Design review of an antibody Fv against a DsrE/DsrF-like protein

The starting design was an antibody Fv that sat with both variable domains against a DsrE/DsrF-like family protein from Thermoplasmatales. All structures and binding changes here were predicted by computer, with none measured in the lab.

Target sequence: MHNVIVNGNDFEKMNLILKQIKNLRDAMPDGNIEIVFTRSAVKALLKNYENIDKINDLIKSGIKFFACENSLKELKIDKSELAENIGTVRAGVMEIVEKQELGYSYLQL

Starting design: VH: QVQLQQSGPRLVRPSQTLSLTCAISGDSVSSGYVAWSWIRQSPSRGLEWLGRTYYDDSWYNDYAVSVKSRITVNPDTSRNQFTLQLNSVTPEDTALYYCARTPNSKRRYPGDPFDYWGQGTLVTVSS VL: QSALTQPASVSGSPGQSITISCTGTSSDVIYLNDVNWYQQHPDKAPKVLLYEVQYRPSGVSSRFSGSKSGNTASLTISGLQAEDQADYHCSSAGLVNTVVFGGGTKLTVL

Predicted structure:
């Protein structure tokens, strides 16, 4: 069973990032996929993101999405603006370190 | 060593409020790294998570859909404890109630395991 | 009915291996990769055996192992011992930031 922690950090690349996450889900149907968005990518996790339905479909396939709280703070985004079923972590980089210590593969998209 | 000590009445009348307290030692209720939950157990429904409270620059709560209209979970930082209040109880709320702790490195995400549990309080709802 | 289905009971003899399943049965259980397992002896609170499907906390015997395939997580107990007789519960994250428990499995050691 594969365990993968994925970072995306650039909202301007979000269409490509989401396509690659779907490709990853399709390639490993039983794998554990955790997504941590940092910096501007956290904007894709808001209720008002135009493609939030693509995020919701990925969540329904068993993919976990987390917003970095430090990134939300820097962008002055309140946590209440996050879409349903989106988690947060205090520091995205620390979540990535902790998962790698558990043996997760790391993927920067 | 983290310990959770429960207290509260064991008999509650229908339509009244069930109130339980969980006192914490070896940790802080306001720690930013953990969340504090109430879980109940009955023969007919098994284990059932009810809700949680946690601190992250402010206090947050999440509640199970089945009880969210009736439940409140409150921290008490001065006594280092947290409470359950469940309003308008019926005999179906009869259960063994536990308080429990989870790691909270992923806030708003409740999938982490419950690593410390209270001793349990059997609450009977009956006339 | 719980969104996580476990067999009501399983049994085995000392020294054997047994497996307890935990199957997601609705769309309300979306993170089967976060399955936790608990052991509960009579009149005691549950105790964590495994988290995130397969990881053991410090102090948990390597006789307990976990796996996932499709929509089913499995707890395997190898080298079955009398003290393994207990109830076993799985849990996972549900939708809208909730927790879902399976119905529980009573393990009898014969």
């Amino acid at each position: 069973m594969h365990n993968v922690i994925v970072n995306g950090n650039d909202f301007e690349k979000m269409n490509l990032i989401l396509k690659q996450i779907k490709n990853l889900r399709d390639a490993m149907p039983d794998g554990n996929i955790e997504i941590v968005f940092t910096r501007s990518a956290v904007k894709a996790l808001l209720k008002n993101y135009e493609n939030i339905d693509k995020i919701n479909d990925l969540i329904k396939s068993g993919i976990k999405f987390f917003a970095c709280e430090n990134s939300l703070k820097e962008l002055k985004i309140d946590k209440s603006e996050l879409a349903e079923n989106i988690g947060t972590v205090r520091a995205g980089v620390m979540e990535i370190v902790e998962k790698q210590e558990l043996g997760y593969s790391y993927l920067q998209l | 060593q983290v310990q959770l000590q429960q207290s509260g009445p064991r008999l509650v009348r229908p339509s009244q409020t069930l109130s339980l307290t969980c006192a914490i030692s070896g940790d802080s209720v306001s720690s930013g790294y953990v969340a504090w939950s109430w879980i109940r157990q009955s023969p007919s429904r098994g284990l059932e998570w009810l809700g949680r409270t946690y601190y992250d620059d402010s206090w947050y709560n999440d509640y199970a859909v089945s009880v969210k209209s009736r439940i409140t979970v409150n921290p008490d930082t001065s006594r280092n404890q947290f409470t359950l209040q469940l309003n308008s109880v019926t005999p179906e709320d009869t259960a063994l109630y536990y308080c429990a702790r989870t790691p909270n490195s992923k806030r708003r995400y409740p999938g982490d395991p419950f690593d410390y549990w209270g001793q349990g309080t059997l609450v009977t709802v009956s006339s | 009915q719980s969104a996580l289905t476990q067999p009501a009971s399983v049994s085995g003899s000392p020294g054997q291996s047994i497996t307890i399943s935990c199957t997601g049965t609705s769309s309300d259980v979306i993170y089967l990769n976060d399955v936790n397992w608990y052991q509960q002896h009579p009149d005691k609170a549950p105790k964590v055996l495994l988290y995130e499907v397969q990881y053991r906390p410090s102090g948990v015997s390597s006789r307990f192992s976990g796996s996932k395939s499709g929509n089913t997580a499995s707890l395997t107990i190898s080298g079955l011992q009398a003290e393994d007789q207990a109830d076993y519960h799985c849990s996972s994250a549900g939708l809208v930031n909730t927790v879902v428990f399976g119905g529980g499995t009573k393990l009898t050691v014969l």

Numbering is sequential along each chain. Binder residues are marked VH or VL, and unmarked residues belong to the target.

In CDR-H3, VH Lys106 formed salt bridges with Glu34 and Glu95, VH Arg107 paired with Glu69, and VH Tyr109 rested against Lys64 and Phe66. VH Asp56 in CDR-H2 paired with Lys79. On the VL side, CDR-L1 covered Asn32 and Lys64, CDR-L2 reached the target's N-terminus, Lys99 and Tyr104, and CDR-L3 met Asn85.

Trial 1 made the replacement VH Arg107Leu. Besides pairing with Glu69, the arginine had shared a backbone hydrogen bond with Thr88 and lain near the like charge of Arg90. Predicted binding was about unchanged, and the start remained the incumbent. Leucine kept the backbone bond and leaned against Arg90, so new packing and less repulsion may have offset the lost salt bridge.

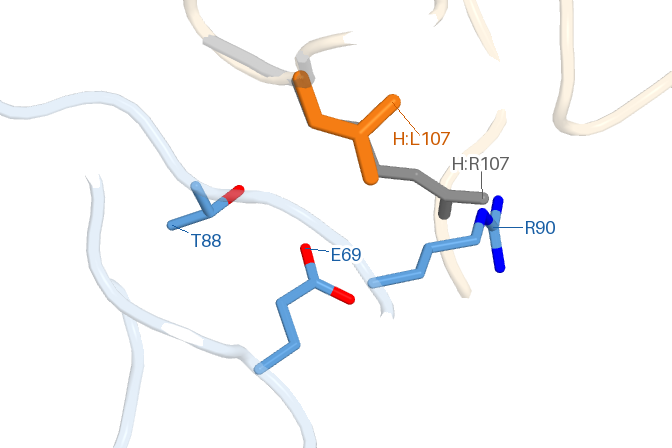
VH Arg107Leu is shown with Glu69, Thr88 and Arg90, with the old side chain gray, the new one orange and target residues blue. Only one of the repeated predictions is pictured each time, with dashes for its possible hydrogen bonds; the text counts only contacts that most of the models share.

Trial 2 combined VL Asp34Tyr in CDR-L1 with VL Tyr55Trp in CDR-L2. The aspartate had paired with Lys64, while the tyrosine had hydrogen-bonded to Asn3 and touched Leu102. Following these replacements, computed binding was essentially unaltered, and neither was kept. VL Tyr34 lay against Lys64 and Phe66, and VL Trp55 against Leu102 and Tyr104, apparently an even trade of polar contacts for packing.

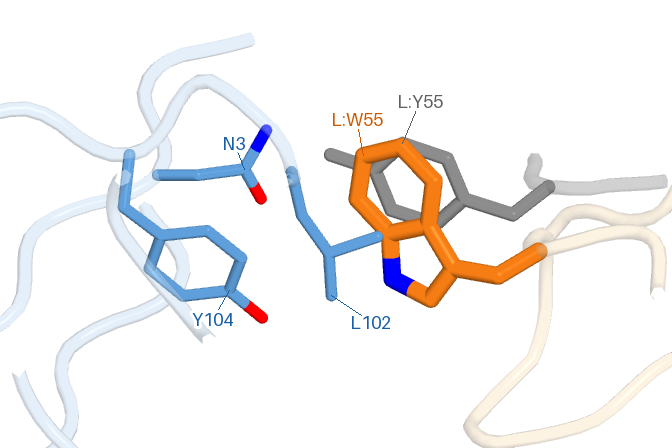
VL Tyr55Trp is shown with Asn3, Leu102 and Tyr104.

Trial 3 paired VL Ile30Tyr in CDR-L1 with VL Val96Leu in CDR-L3. The isoleucine had grazed Ile59 and Gly62, and the valine's backbone had bonded to Asn85. With both, predicted binding came out about equal to that of the incumbent, which stayed. The tyrosine reached Lys60 and VL Asn33 gained a hydrogen bond to the Gly62 backbone, but the leucine lost the Asn85 bond, perhaps cancelling those gains.

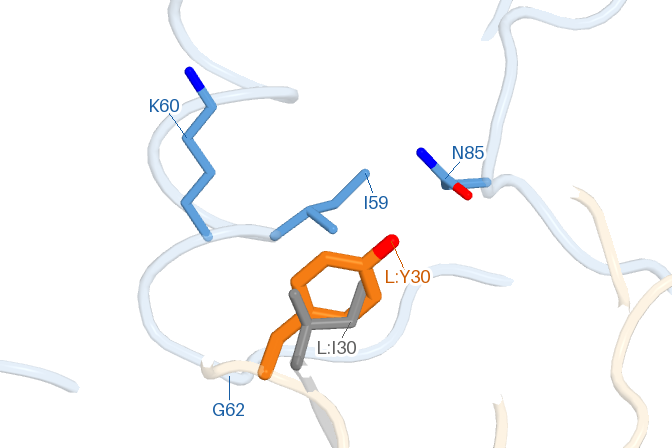
VL Ile30Tyr is shown with Ile59, Lys60, Gly62 and Asn85.

Trial 4 tested VL Asn33Glu in CDR-L1, where the asparagine had rested against Asn32. This sequence was predicted to bind far more loosely and was dropped. No reliable pose emerged. A negative charge may be poorly suited beside the target's backbone carbonyls, to which an amide can donate a hydrogen bond.

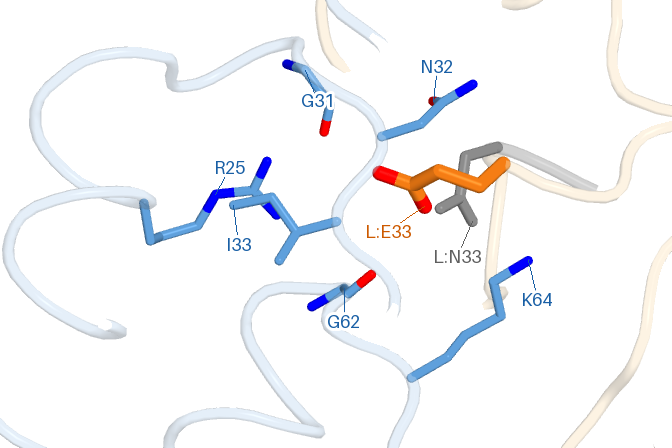
VL Asn33Glu is laid onto the incumbent's pose, with Arg25, Asn32, Gly62 and Lys64.

Trial 5 changed CDR-H3 with VH Lys106Met and VH Tyr109Gln. The lysine had bridged Glu34 and Glu95, and the tyrosine had covered Lys64 and Phe66. The variant lost much of its predicted affinity and was set aside. It could not be placed with confidence. Losing either the charge or the aromatic ring could have been responsible.

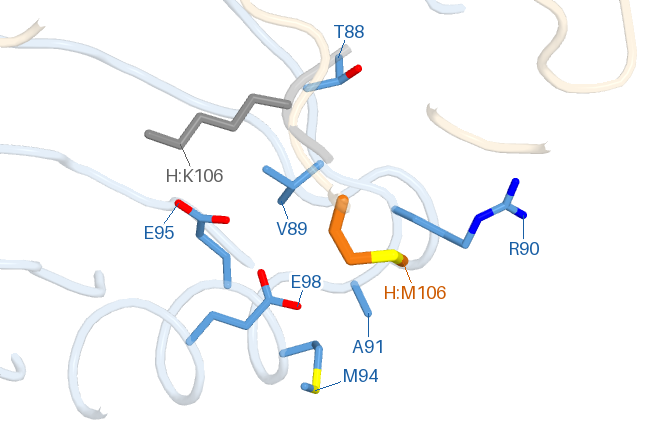
VH Lys106Met is laid onto the incumbent's pose, with Val89, Arg90, Glu95 and Glu98.

Trial 6 introduced VL Gln54Tyr in CDR-L2, where the glutamine had only brushed Met1 and Asn3. Predicted binding weakened relative to the incumbent, so glutamine stayed. The variant's pose was uncertain, and those slight earlier contacts did not explain the loss.

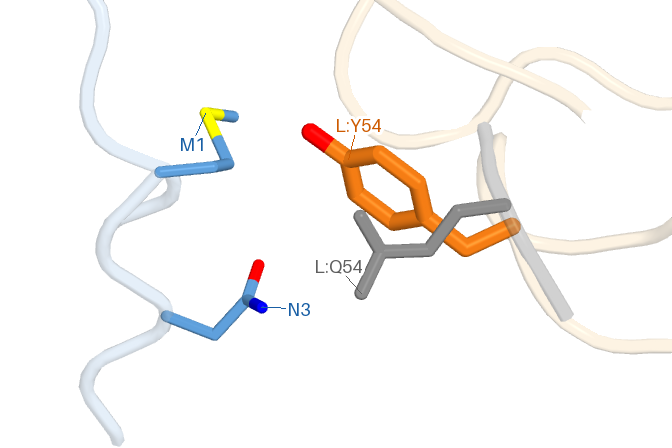
VL Gln54Tyr is shown with Met1 and Asn3.

Trial 7 combined VL Tyr31Asp in CDR-L1 with VL Tyr55His. The first tyrosine had lain against Lys64, and the second had contacted Asn3 and Leu102. Following these replacements, computed binding was sharply reduced, and both were discarded. There was no dependable pose to inspect. Giving up two large rings for smaller, more polar groups may have cost packing, though neither replacement was tested alone.

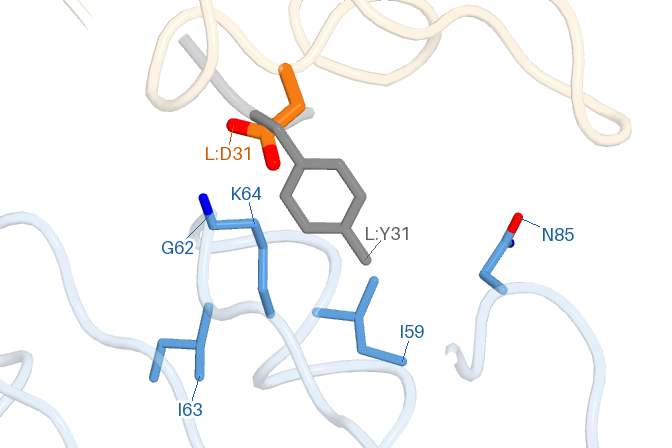
VL Tyr31Asp is shown with Ile59, Gly62, Lys64 and Asn85.

Trial 8 made VH Arg108Tyr in CDR-H3. The arginine had hydrogen-bonded to the Lys79 backbone and touched Leu82. With tyrosine, predicted binding came out far stronger, and this variant became the incumbent.

The pose shifted. VH Tyr108 now shared a backbone hydrogen bond with the strand residue Thr88, while VH Tyr33 in CDR-H1 bonded to Glu69 and settled against Val89. VH Lys106 left Phe66 and Glu95, and VH Arg107 took up those contacts. Since the new tyrosine bonded through its backbone, the benefit probably came from reseating the loop more than from the ring's own contacts.

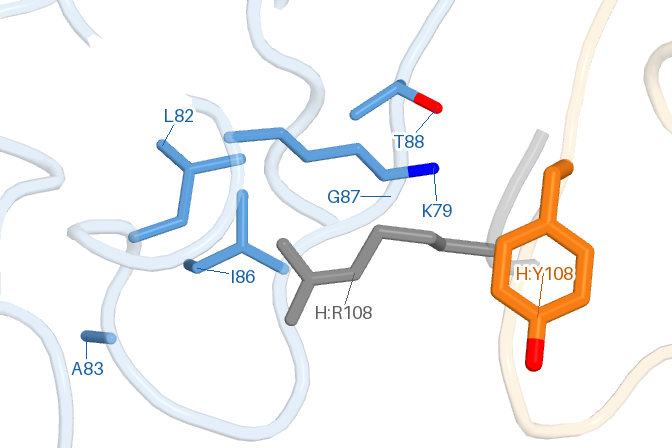
VH Arg108Tyr is shown with Lys79, Leu82, Gly87 and Thr88.

Trial 9 tested VH Arg107Phe. In the shifted pose, the arginine had formed salt bridges with Glu34 and Glu95 and lain across Phe66 and Val89, near Lys64 and Lys99. The sequence containing phenylalanine was predicted to bind far more loosely and was not kept. Its placement was unresolved, but a neutral ring presumably could not satisfy the two glutamates.

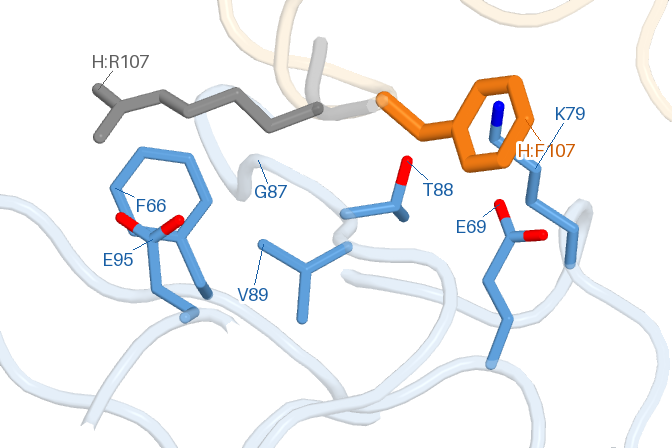
VH Arg107Phe is laid onto the incumbent's pose, with Phe66, Thr88, Val89 and Glu95.

Trial 10 introduced VL Asn97Asp in CDR-L3. The asparagine had touched Glu84 and hydrogen-bonded with Asn85 through both backbone and side chain. The variant suffered a large loss of predicted affinity and was dropped. No trustworthy pose was available. Aspartate cannot donate the amide's bond to the Asn85 backbone and was probably also repelled by Glu84.

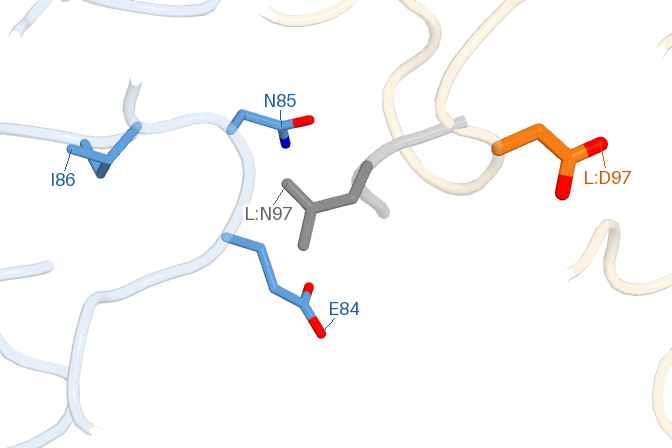
VL Asn97Asp is laid onto the incumbent's pose, with Glu84, Asn85 and Ile86.

Trial 11 paired VL Ile30Gly with VL Asn33Leu. The isoleucine had rested on Ile59 and Asn85, and the asparagine had hydrogen-bonded to Asn32 and the Gly62 backbone. Modelled binding weakened, and the incumbent stood. Glycine merely skimmed Lys60, while leucine stayed against Gly62 without either hydrogen bond. These losses seemingly outweighed new VL salt bridges to Lys64 and Lys99, although each replacement's share was unknown.

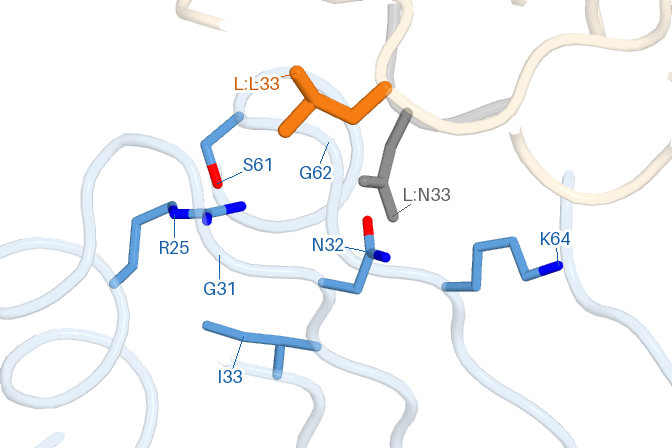
VL Asn33Leu is shown with Asn32, Ile33, Gly62 and Lys64.

Trial 12 made VH Arg107Thr, replacing the arginine that had engaged Glu34, Glu95, Phe66 and Val89. Following this replacement, predicted binding was greatly reduced, and arginine stayed. Threonine retained only the Val89 contact, and a new salt bridge from VH Lys106 to Glu98 did not compensate. Together with trial 9, this suggested a need for a long, positive side chain. Leucine had probably been tolerated in trial 1 because the position then faced different target residues.

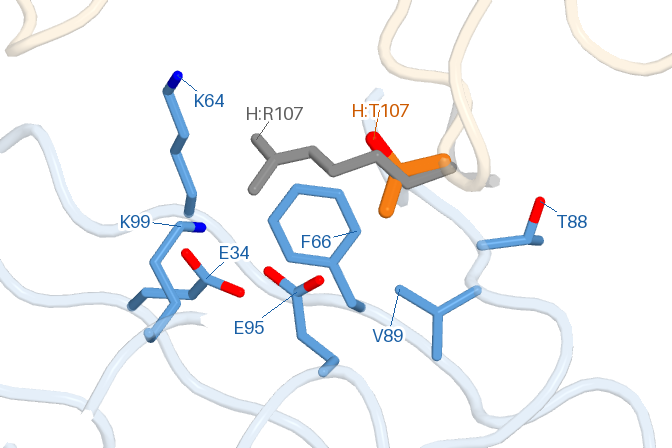
VH Arg107Thr is shown with Glu34, Phe66, Val89 and Glu95.

Trial 13 combined VL Tyr31Phe with VL Tyr55Phe. The first tyrosine had lain on Ser61 and Gly62, while the second had scarcely reached Asn3 and Tyr104. With both hydroxyls removed, predicted binding came out stronger, and the pair was carried forward. VL Phe31 had no consistent target contact, while VL Phe55 settled against Tyr104. Better aromatic packing may have helped, but the gain could not be assigned to either replacement.

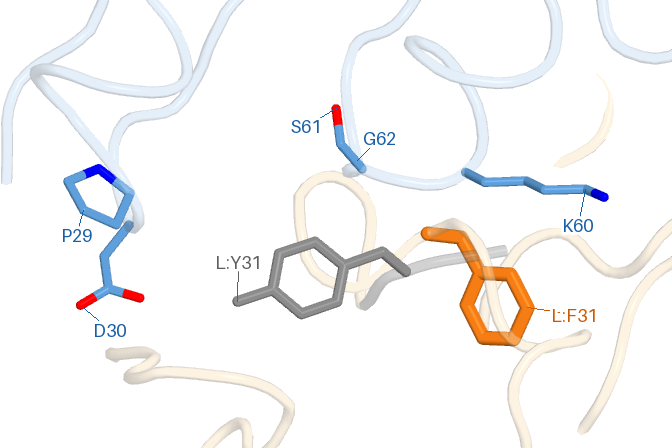
VL Tyr31Phe is shown with Pro29, Asp30, Lys60, Ser61 and Gly62.

Trial 14 tested VL Val96Lys. The valine had touched Glu84 and bonded through its backbone to Asn85. The sequence containing lysine was predicted to bind more tightly and became the incumbent. Both contacts persisted. VH Tyr60 reached Ser80, and VL Gly94 gained a backbone bond to Asn85 as VL Asn97 lost one. A positive charge near Glu84, which the leucine of trial 3 lacked, may have helped, although no salt bridge appeared.

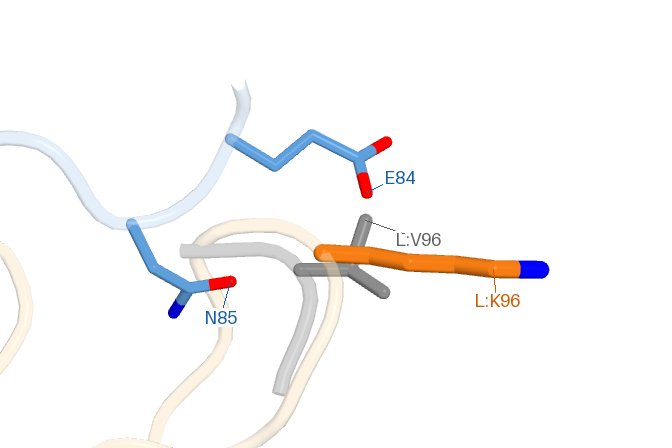
VL Val96Lys is shown with Glu84 and Asn85.

Trial 15 paired VL Ile30Gln with VL Asn97Leu. The isoleucine had only grazed Ile59, whereas the asparagine had touched Glu84 and bonded to the Asn85 backbone. The variant lost a great deal of predicted affinity and was set aside. Neither new residue held a steady contact, and across the interface VH Tyr33 lost contacts with Val89 and Arg90. Trial 10 pointed to the missing asparagine as the likelier cause, without excluding an effect of the glutamine.

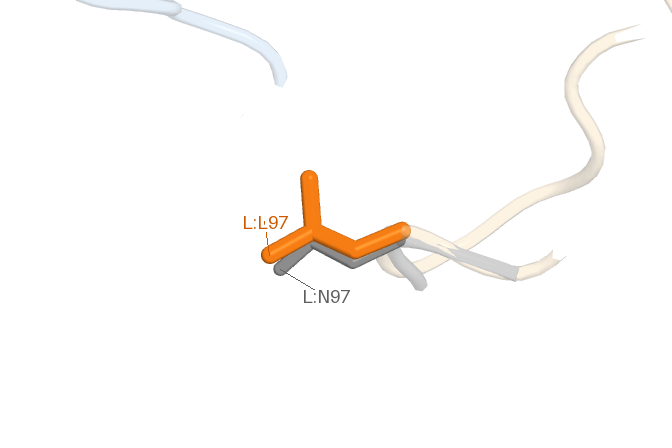
VL Asn97Leu is shown with the old binder laid onto the new pose and no target residue near enough to draw.

Trial 16 made VL Phe55Trp, where the incumbent's phenylalanine had by then only light contact with Tyr104. Predicted binding was about unchanged, so phenylalanine stayed. Tryptophan lay more fully against Tyr104, and VL Asn33 gained a bond to the Ile33 backbone. As in trial 2, the larger ring seemed to fit without a clear benefit.

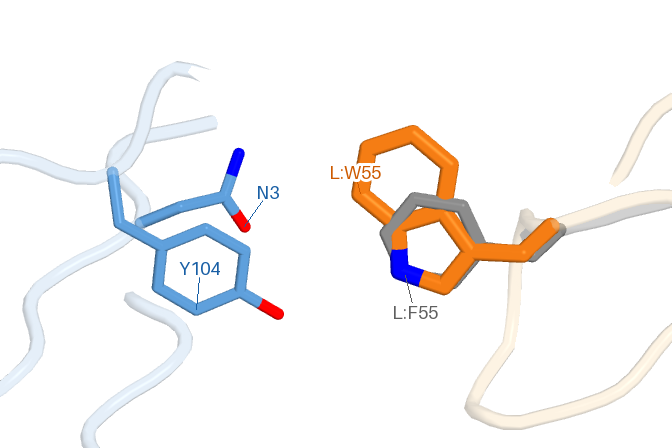
VL Phe55Trp is shown with Asn3 and Tyr104.

The best design overall came from trial 14 and carried VH Arg108Tyr, VL Tyr31Phe, VL Tyr55Phe and VL Val96Lys. Its interface was confidently modelled, and its predicted binding was far stronger than that of the start.

Final design: VH: QVQLQQSGPRLVRPSQTLSLTCAISGDSVSSGYVAWSWIRQSPSRGLEWLGRTYYDDSWYNDYAVSVKSRITVNPDTSRNQFTLQLNSVTPEDTALYYCARTPNSKRYYPGDPFDYWGQGTLVTVSS VL: QSALTQPASVSGSPGQSITISCTGTSSDVIFLNDVNWYQQHPDKAPKVLLYEVQFRPSGVSSRFSGSKSGNTASLTISGLQAEDQADYHCSSAGLKNTVVFGGGTKLTVL

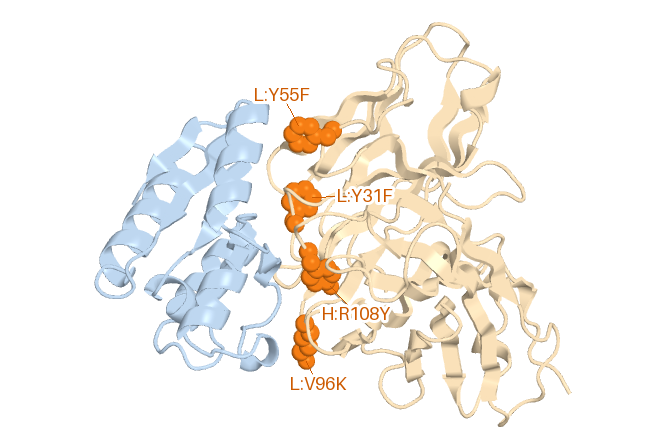
The final complex is shown with the target pale blue, the binder pale orange and side chains that differ from the start as orange spheres.

For this target, the predictions favored a CDR-H3 whose backbone bonded to Thr88 and Arg90, with tyrosine at VH 108 and arginine at VH 107 to meet Glu34 and Glu95. Aromatic residues supported it, with VH Tyr109 over Lys64 and Phe66 and VH Tyr33 at Glu69 and Val89. In VL, they favored asparagines at 33 and 97 to bond with the target's backbone, and lysine at 96 beside Glu84. Phenylalanines at VL 31 and 55 were favored as a pair, with tryptophan tolerated at VL 55. They weighed against acidic residues at VL 33 or 97, tyrosine at VL 54, and removing the positive charge that faced Glu34 and Glu95.